# Fitting a minibinder to the sheet of a DUF6054 protein

How do you cover a protein surface that mixes oily side chains, small hydroxyl groups and bare glycine backbone? Nonpolar groups benefit from burial, but polar groups need new partners once they lose their water. This is the problem posed by a site made mostly of β-strands on our target, a DUF6054 family protein from Eubacteriales.

Target sequence: MATLEREFSARWGVDEVFRYFRDGILAGSQSVTDGGGSVYETEGARFIVRVFERFSLTDQDLVSLSLLLADLGDGRIRLTGITAGCGGLEKLWTYGEEAFLKKLTKLADGFDAAHPQQ

Starting minibinder, 66 residues: MPRDFHLDVAVYLTGDRHEAIVIVHYSGGDVEVYFLGDPRDLSPLPSPDIREDARAAIRRALEALQ

Backbone model:
Amino acid sequence: MATLEREFSARWGVDEVFRYFRDGILAGSQSVTDGGGSVYETEGARFIVRVFERFSLTDQDLVSLSLLLADLGDGRIRLTGITAGCGGLEKLWTYGEEAFLKKLTKLADGFDAAHPQQ
Amino acid sequence: MPRDFHLDVAVYLTGDRHEAIVIVHYSGGDVEVYFLGDPRDLSPLPSPDIREDARAAIRRALEALQ
Repeated sequence: MATLEREFSARWGVDEVFRYFRDGILAGSQSVTDGGGSVYETEGARFIVRVFERFSLTDQDLVSLSLLLADLGDGRIRLTGITAGCGGLEKLWTYGEEAFLKKLTKLADGFDAAHPQQ
Repeated sequence: MPRDFHLDVAVYLTGDRHEAIVIVHYSGGDVEVYFLGDPRDLSPLPSPDIREDARAAIRRALEALQ
């Protein structure tokens, strides 16, 4: 299990940030599927949760990425990415978790580069 | 026979309250998402085993916020 946490400006809206990460996670993704999720709104906050799964036929491992985006009404969007093995050969989960986390890190760096902040 | 699962948990400070999201990953790939407006009230979670694991994970997440 590994976790990434990042923050972005709420200037772009949590739904736009979600679409960027969803599209990036699925891009080039013969082995990544959208496992569904939930949107939740409460007083002053909006949460988007989506789960993706990556299966490697070569490594026979199944790894999940839980993407959580929170706009808590304070001008920032909080991203939490959690990777975990969920099937296949357990000894290979670390490789799949690392790969998913690296992809998420690259997407986050790309978001910052395309959306410069003050 | 309880179904095998693992949890992902995140805790957020929204104003002056903590709120939690619990993601239940079942064997076979099924996923359930629970929003806890009060992370001390685990009654929305579907089984005693899930509540026990969620309690421990939420405690760890709250400690990490300190």

All structures here are computed, and each mutation's effect is judged from a model's assessment of the interface, with nothing measured. Every mutant is made from, and compared with, the best design so far, called the parent.

## Around the target's serines

Problem. His6, on the binder's first strand, only grazes target Ser64, Ala84, Gly85 and Cys86. What does H6T do?

Solution. Predicted binding is much weaker, and the mutation is dropped. The mutant cannot be placed reliably on the target. Threonine may be too short to reach this patch, though such light contacts hardly explain so large a loss.

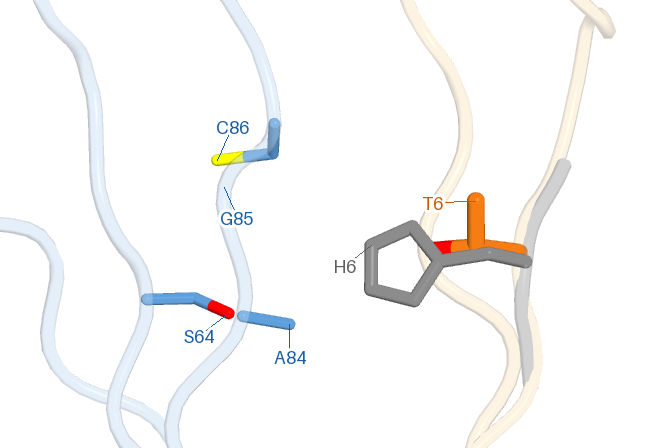
H6T overlaid on the parent's pose, with the old side chain gray, the new one orange, and target Ser64, Ala84, Gly85 and Cys86 blue. Here and below, any dashes link polar atoms that lie close in one sampled model; the text counts only contacts that most of the models share.

Problem. His25, on the binder's second strand, rests against target Val51 and hydrogen-bonds to Ser66. How does H25Y fare?

Solution. Predicted binding is sharply reduced, so the parent stays. No dependable arrangement emerges. Tyrosine can also form hydrogen bonds, but its hydroxyl lies farther out than histidine's nitrogens and probably misses the serine.

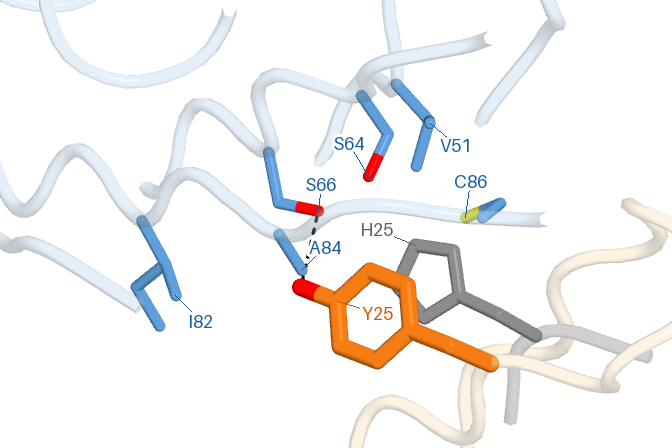
H25Y beside target Val51, Ser64, Ser66 and Ile82.

## The nonpolar face and its neighbors

Problem. Phe35, on the binder's third strand, lies against target Tyr40, Thr42 and Phe47. What follows from F35D?

Solution. The mutant is set aside with far weaker predicted binding. Its placement is uncertain, but a short carboxylate would presumably cover little of this aromatic patch and be costly to bury.

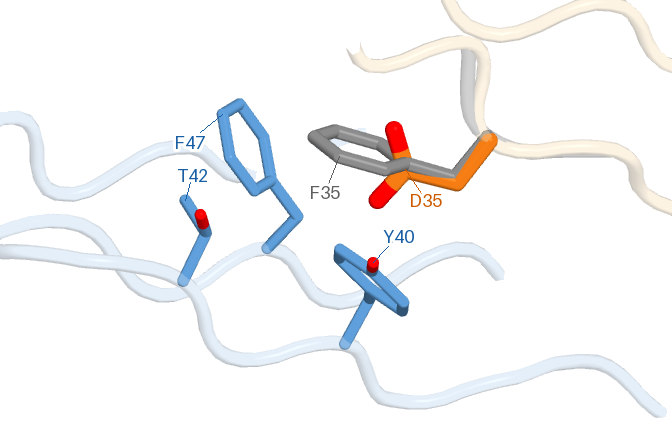
F35D overlaid on the parent's pose, with target Tyr40, Thr42 and Phe47.

Problem. Ile23, on the binder's second strand, meets target Val49 and Leu68. What is the effect of I23N?

Solution. Predicted binding falls steeply, and isoleucine stays. The modelled complex is unreliable. Asparagine is similar in size, but its amide likely finds no hydrogen-bond partner on these hydrocarbon side chains.

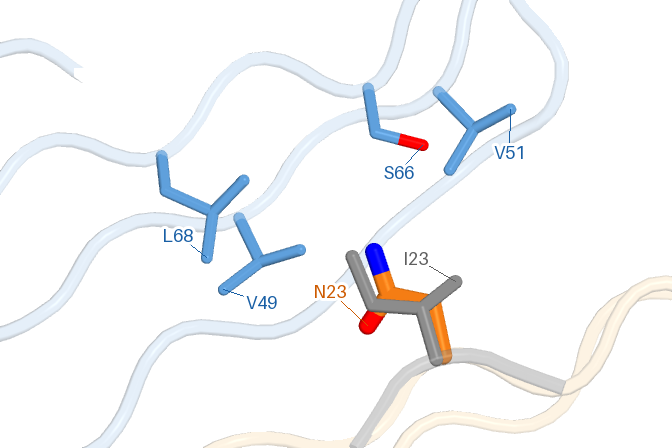
I23N overlaid on the parent's pose, with target Val49, Val51, Ser66 and Leu68.

Problem. Leu7, on the binder's first strand, has no consistent contact with the target. Does L7Y make a difference?

Solution. Predicted binding is greatly reduced, so leucine is kept. The mutant has no well-defined placement, and contacts do not explain the loss. Side chains alternate faces along a strand, so tyrosine might disturb the binder's own core.

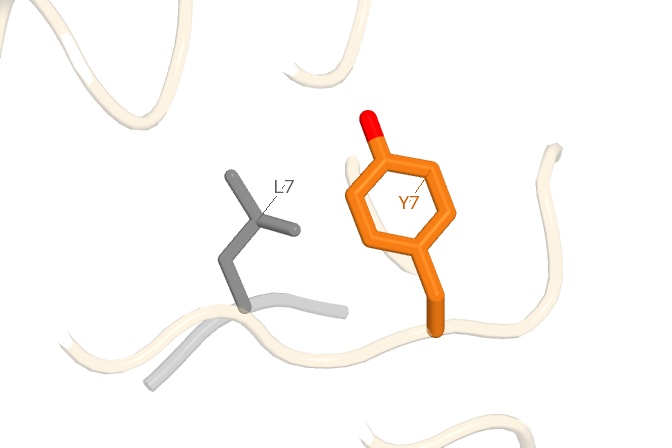
L7Y overlaid on the parent's pose, with no target residue near enough to draw.

Problem. Return to binder Ile23, against target Val49 and Leu68. How does I23K compare with the parent?

Solution. Predicted binding is weaker, though the drop is smaller than with asparagine, and the parent stands. Again the new contacts are uncertain. Lysine's methylenes may replace some nonpolar surface, while its charge remains a poor match.

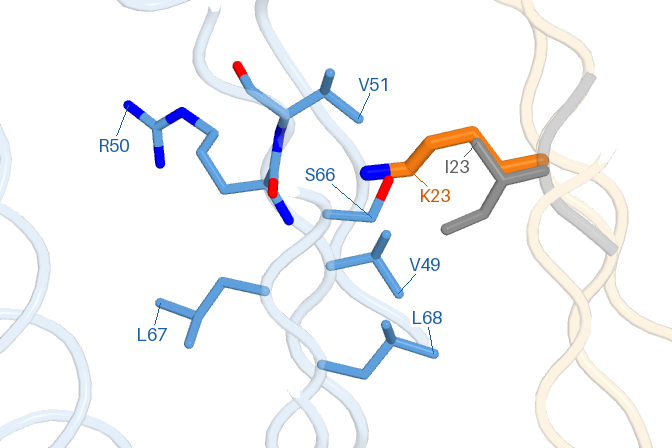
I23K overlaid on the parent's pose, near target Val49, Val51, Ser66 and Leu68.

Problem. F35I puts a branched hydrocarbon where the binder's ring meets target Tyr40, Thr42 and Phe47. What happens?

Solution. Predicted binding is much weaker, and phenylalanine remains. No trustworthy complex results. Nonpolar character alone appears insufficient here, perhaps because isoleucine lacks the ring's reach and flat face.

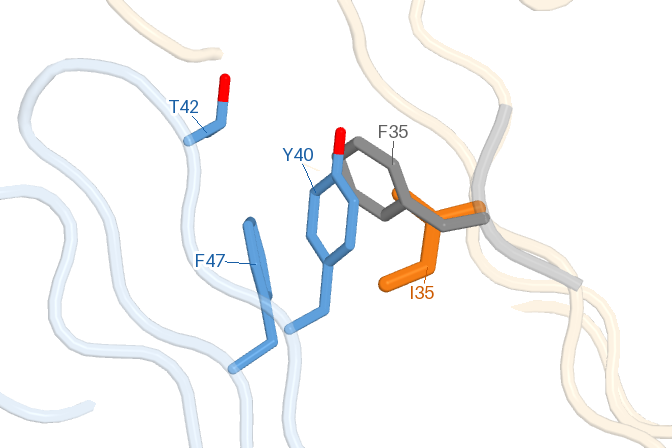
F35I beside target Tyr40, Thr42 and Phe47.

Problem. Ile21, on the binder's second strand, nestles among target Phe47, Val49 and Leu68. What does I21F bring?

Solution. It brings a large reduction in predicted binding and is discarded. The binder's position becomes doubtful. A rigid ring may be too bulky for a space that accommodates isoleucine.

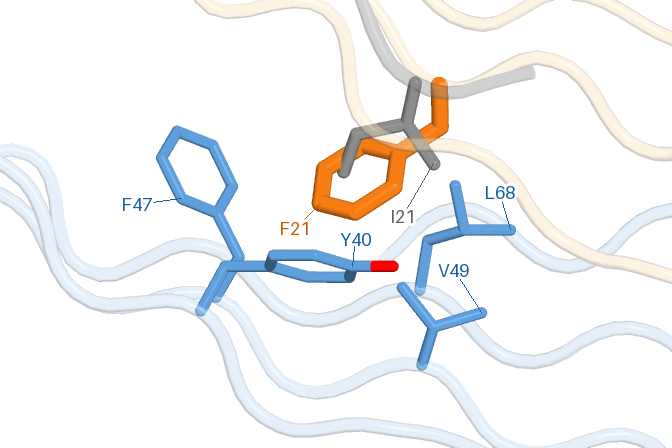
I21F among target Tyr40, Phe47, Val49 and Leu68.

Problem. Asp8, on the binder's first strand, hydrogen-bonds to target Ser66 and leans on Ile82. How does D8V fare?

Solution. Predicted binding is far weaker, so aspartate stays. The mutant finds no clear placement. Valine might suit Ile82, but it cannot hydrogen-bond to the serine, and that probably matters more.

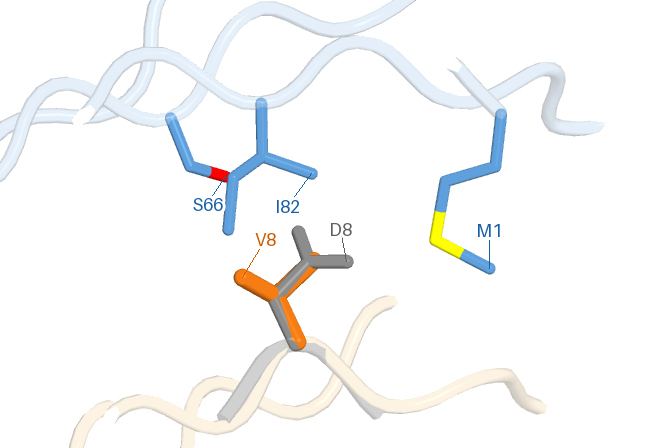
D8V beside target Met1, Ser66 and Ile82.

## The binder's first and third strands

Problem. On the binder's third strand, Val31 touches target Val51, while Val33 touches target Ser38 and Val49. The binder's loop residue Gly37 has no regular partner. What does V31F/V33T/G37D do?

Solution. Predicted binding is reduced, and the parent is retained. The binder sits differently, with none of the new side chains in lasting contact with the target. Threonine's hydroxyl may be unwelcome beside Val49, but this mutant cannot separate the three effects.

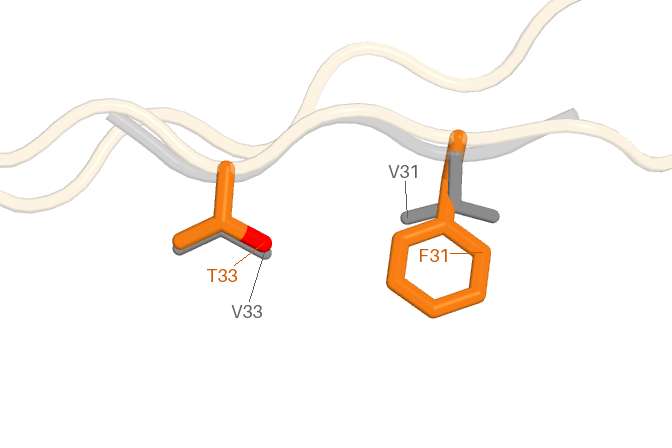
V31F/V33T with the parent laid onto the new pose, and no target residue near enough to draw.

Problem. Tyr12, on the binder's first strand, contacts target Phe47, Ala70, Leu72 and Arg78 and hydrogen-bonds to Thr80. What comes of Y12R?

Solution. Predicted binding drops heavily, and tyrosine is kept. The arrangement is too uncertain to read. The mutation likely gives up broad ring packing while bringing a positive charge near target Arg78.

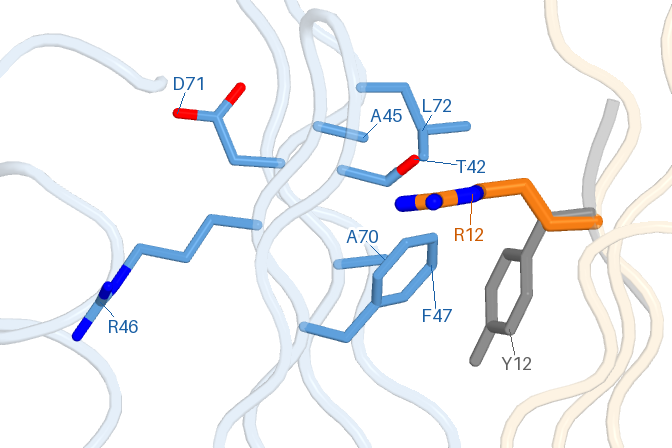
Y12R overlaid on the parent's pose, near target Ala45, Phe47, Ala70 and Leu72.

Problem. Binder His6 brushes the patch around target Ala84, second-strand Arg17 has no persistent target contact, and Phe35 meets target Tyr40, Thr42 and Phe47. How does H6Y/R17S/F35L perform?

Solution. Predicted binding is much reduced, and none of these mutations is carried forward. There is no reliable view of the new contacts. Losing the Phe35 ring is a plausible cause, given the earlier mutants there, but the other changes could contribute.

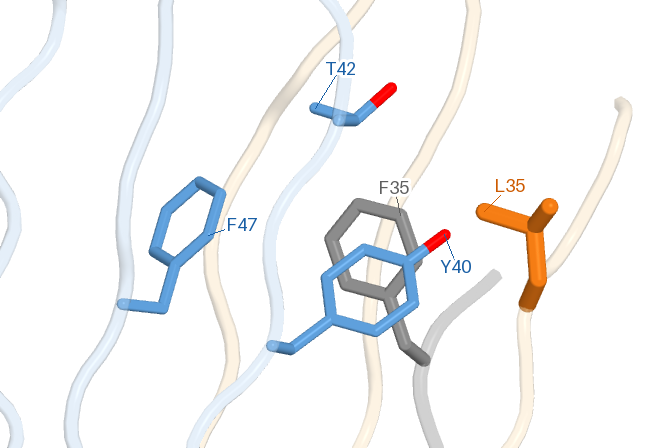
The F35L mutation beside target Tyr40, Thr42 and Phe47.

Problem. D8Q offers a longer, neutral polar group where binder Asp8 bonds to target Ser66 and touches Ile82. What is the result?

Solution. The parent stays, because predicted binding is far weaker. The mutant's placement is unresolved. Together with D8V, this suggests that the position depends on aspartate's charge or precise geometry, beyond polarity alone.

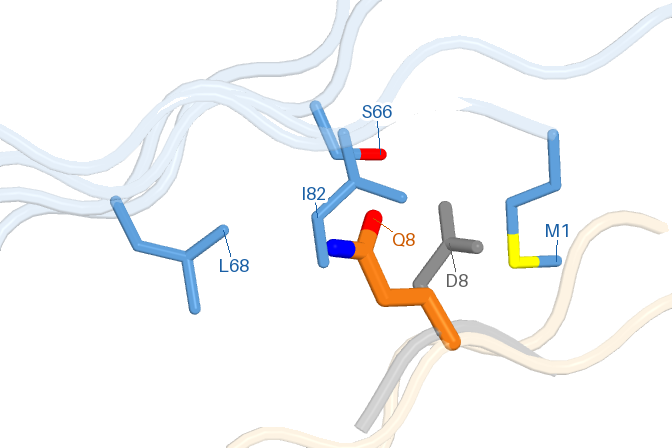
D8Q overlaid on the parent's pose, with target Met1, Ser66, Leu68 and Ile82.

## The binder's second strand

Problem. Binder His25 combines contact with target Val51 and a hydrogen bond to Ser66. What does H25L do?

Solution. Predicted binding is greatly weakened, and histidine remains. No convincing complex is modelled. Leucine could lie against the valine but offers the serine nothing, so both replacements tried here point to a need for a well-placed polar atom.

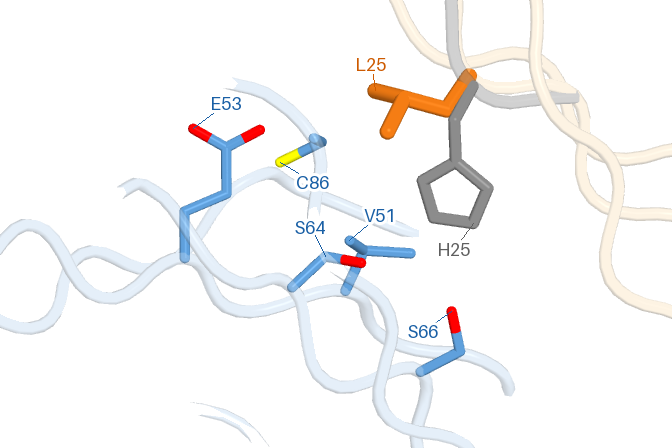
H25L overlaid on the parent's pose, near target Val51, Glu53, Ser64 and Ser66.

Problem. I21T puts a smaller, still branched side chain where binder Ile21 meets target Phe47, Val49 and Leu68. How does it fare?

Solution. Predicted binding is weaker, so isoleucine is retained. The binder adopts another arrangement, in which Thr21 makes no sustained target contact. Threonine is probably too small and polar for this spot, whereas phenylalanine seems too large.

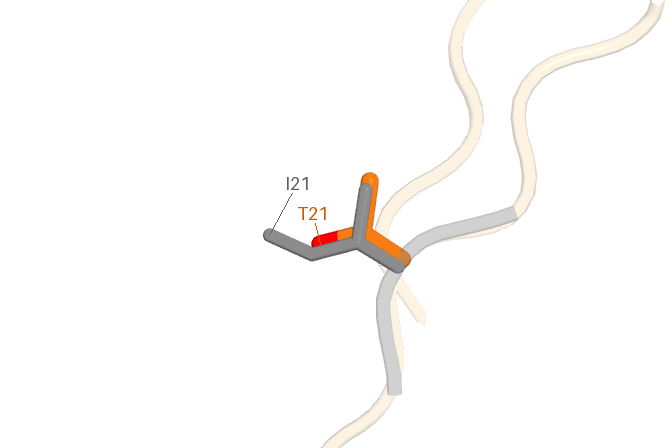
I21T with the parent laid onto the new pose, and no target residue near enough to draw.

## The rim of the interface

Problem. Binder Val31, on the third strand, touches target Val51. What does V31F do by itself?

Solution. Predicted binding is stronger, and this mutant becomes the parent. Phe31 keeps the Val51 contact and extends over target Gly35, Gly36 and Gly37. Glycines leave the backbone exposed, which likely provides a flat bed for the ring. The earlier loss with V31F/V33T/G37D therefore seems to depend on one or both accompanying mutations.

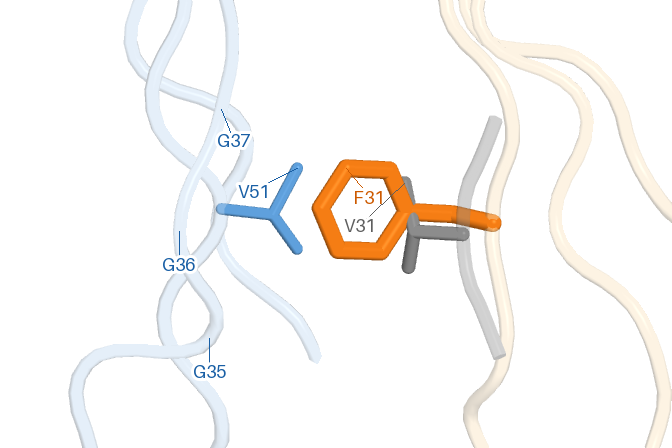
V31F with target Gly35, Gly36, Gly37 and Val51.

Problem. In the parent carrying Phe31, first-strand Thr14 lightly brushes target Ala45, Phe47 and Leu72. What follows from T14V?

Solution. Predicted binding is improved, and Val14 joins Phe31 in the parent. The valine settles against target Ala45. Exchanging a hydroxyl for a methyl preserves the branched shape and probably suits these nonpolar surroundings better.

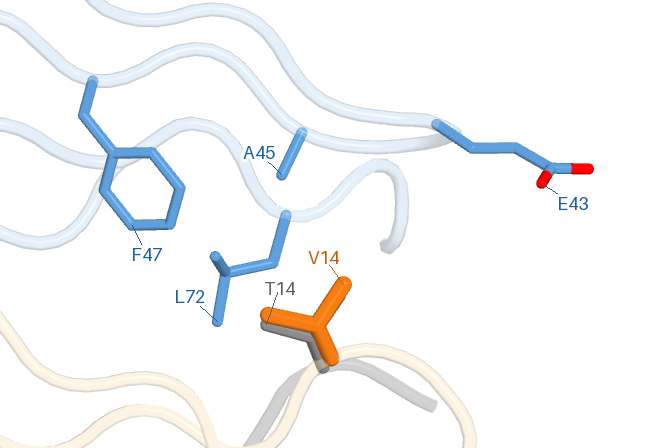
T14V with target Glu43, Ala45, Phe47 and Leu72.

Problem. Gly29, on the binder's third strand, makes only glancing contact with target Glu53. What is the effect of G29N?

Solution. Predicted binding is much weaker, so glycine stays. The mutant cannot be positioned with any certainty, and the faint original contact does not explain why. A side chain may crowd the interface, or the backbone may need glycine's flexibility.

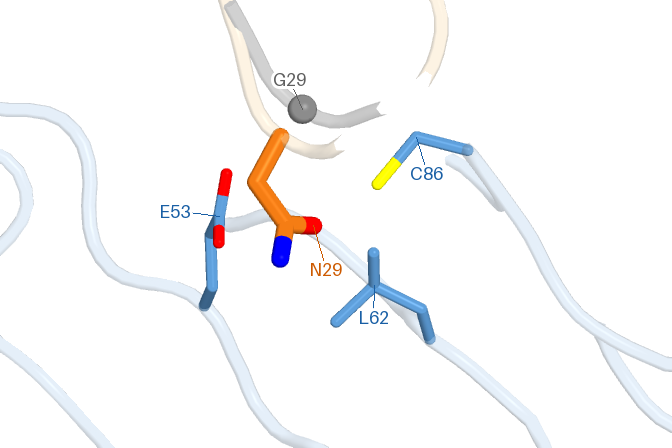
G29N overlaid on the parent's pose, with target Glu53, Leu62 and Cys86.

Problem. In the current parent, binder His6 rests on target Ala84, and binder Val33 meets target Ser38 and Val49. The binder's loop Gly37 still lacks a regular partner. How does H6R/V33I/G37D fare?

Solution. Predicted binding is stronger, and all three mutations are kept. Arg6 lies against target Met1 and Ala84 and hydrogen-bonds to Ser64. Ile33 contacts target Gly37 and Val49, while binder Asp37 has no consistent target contact. Elsewhere, binder Glu19 now touches target Thr42, and Phe31 loses its contact with target Gly37. Arginine's reach and isoleucine's extra carbon may both help, but no mutation here is tested alone, so none can take the credit.

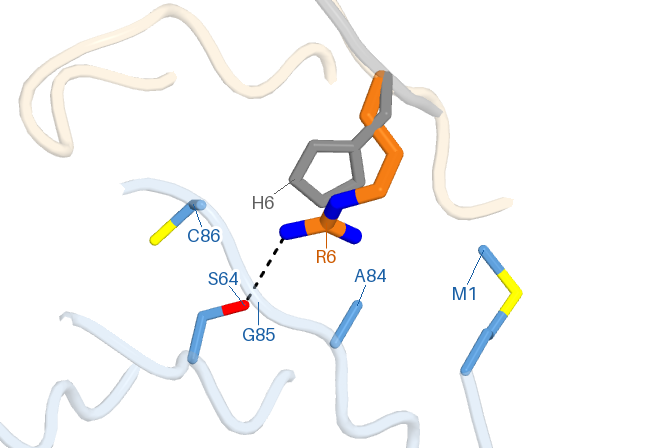
The H6R mutation with target Met1, Ser64, Ala84, Gly85 and Cys86.

## The whole interface

The best design in the series is H6R/T14V/V31F/V33I/G37D. Its predicted binding is much stronger than that of the start, and its interface is modelled with confidence.

Final sequence: MPRDFRLDVAVYLVGDRHEAIVIVHYSGGDFEIYFLDDPRDLSPLPSPDIREDARAAIRRALEALQ

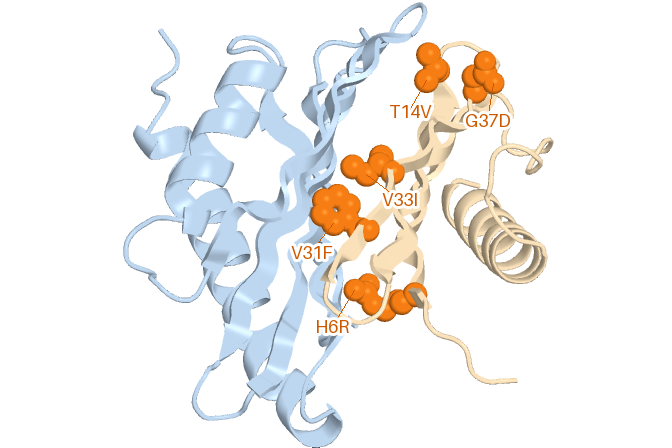
The final complex, with the target pale blue, the binder pale orange and the side chains that differ from the start as orange spheres.

The predictions favor a closely fitted nonpolar center. Binder Ile21 and Ile23 cover target Val49 and Leu68. Polar replacements reduce predicted binding at both positions, as does a larger ring at 21. Beside them, aromatic side chains are preferred: Tyr12 against target Phe47, Ala70 and Leu72, and Phe35 against target Ser38, Tyr40, Phe47 and Val49.

Target Ser66 appears to need precisely placed polar partners, supplied by binder Asp8 and His25. Neither the nonpolar nor the longer polar substitutes tried preserve predicted binding.

At the rim, the predictions favor a ring at binder position 31 over the target's glycine stretch, and a small nonpolar residue at 14 beside target Ala45. Arg6 and Ile33 also make contacts, but are supported only as a set with Asp37. Finally, the predictions argue against treating a position as free just because it has little target contact: threonine at binder position 6, tyrosine at 7 and asparagine at 29 each greatly weaken predicted binding.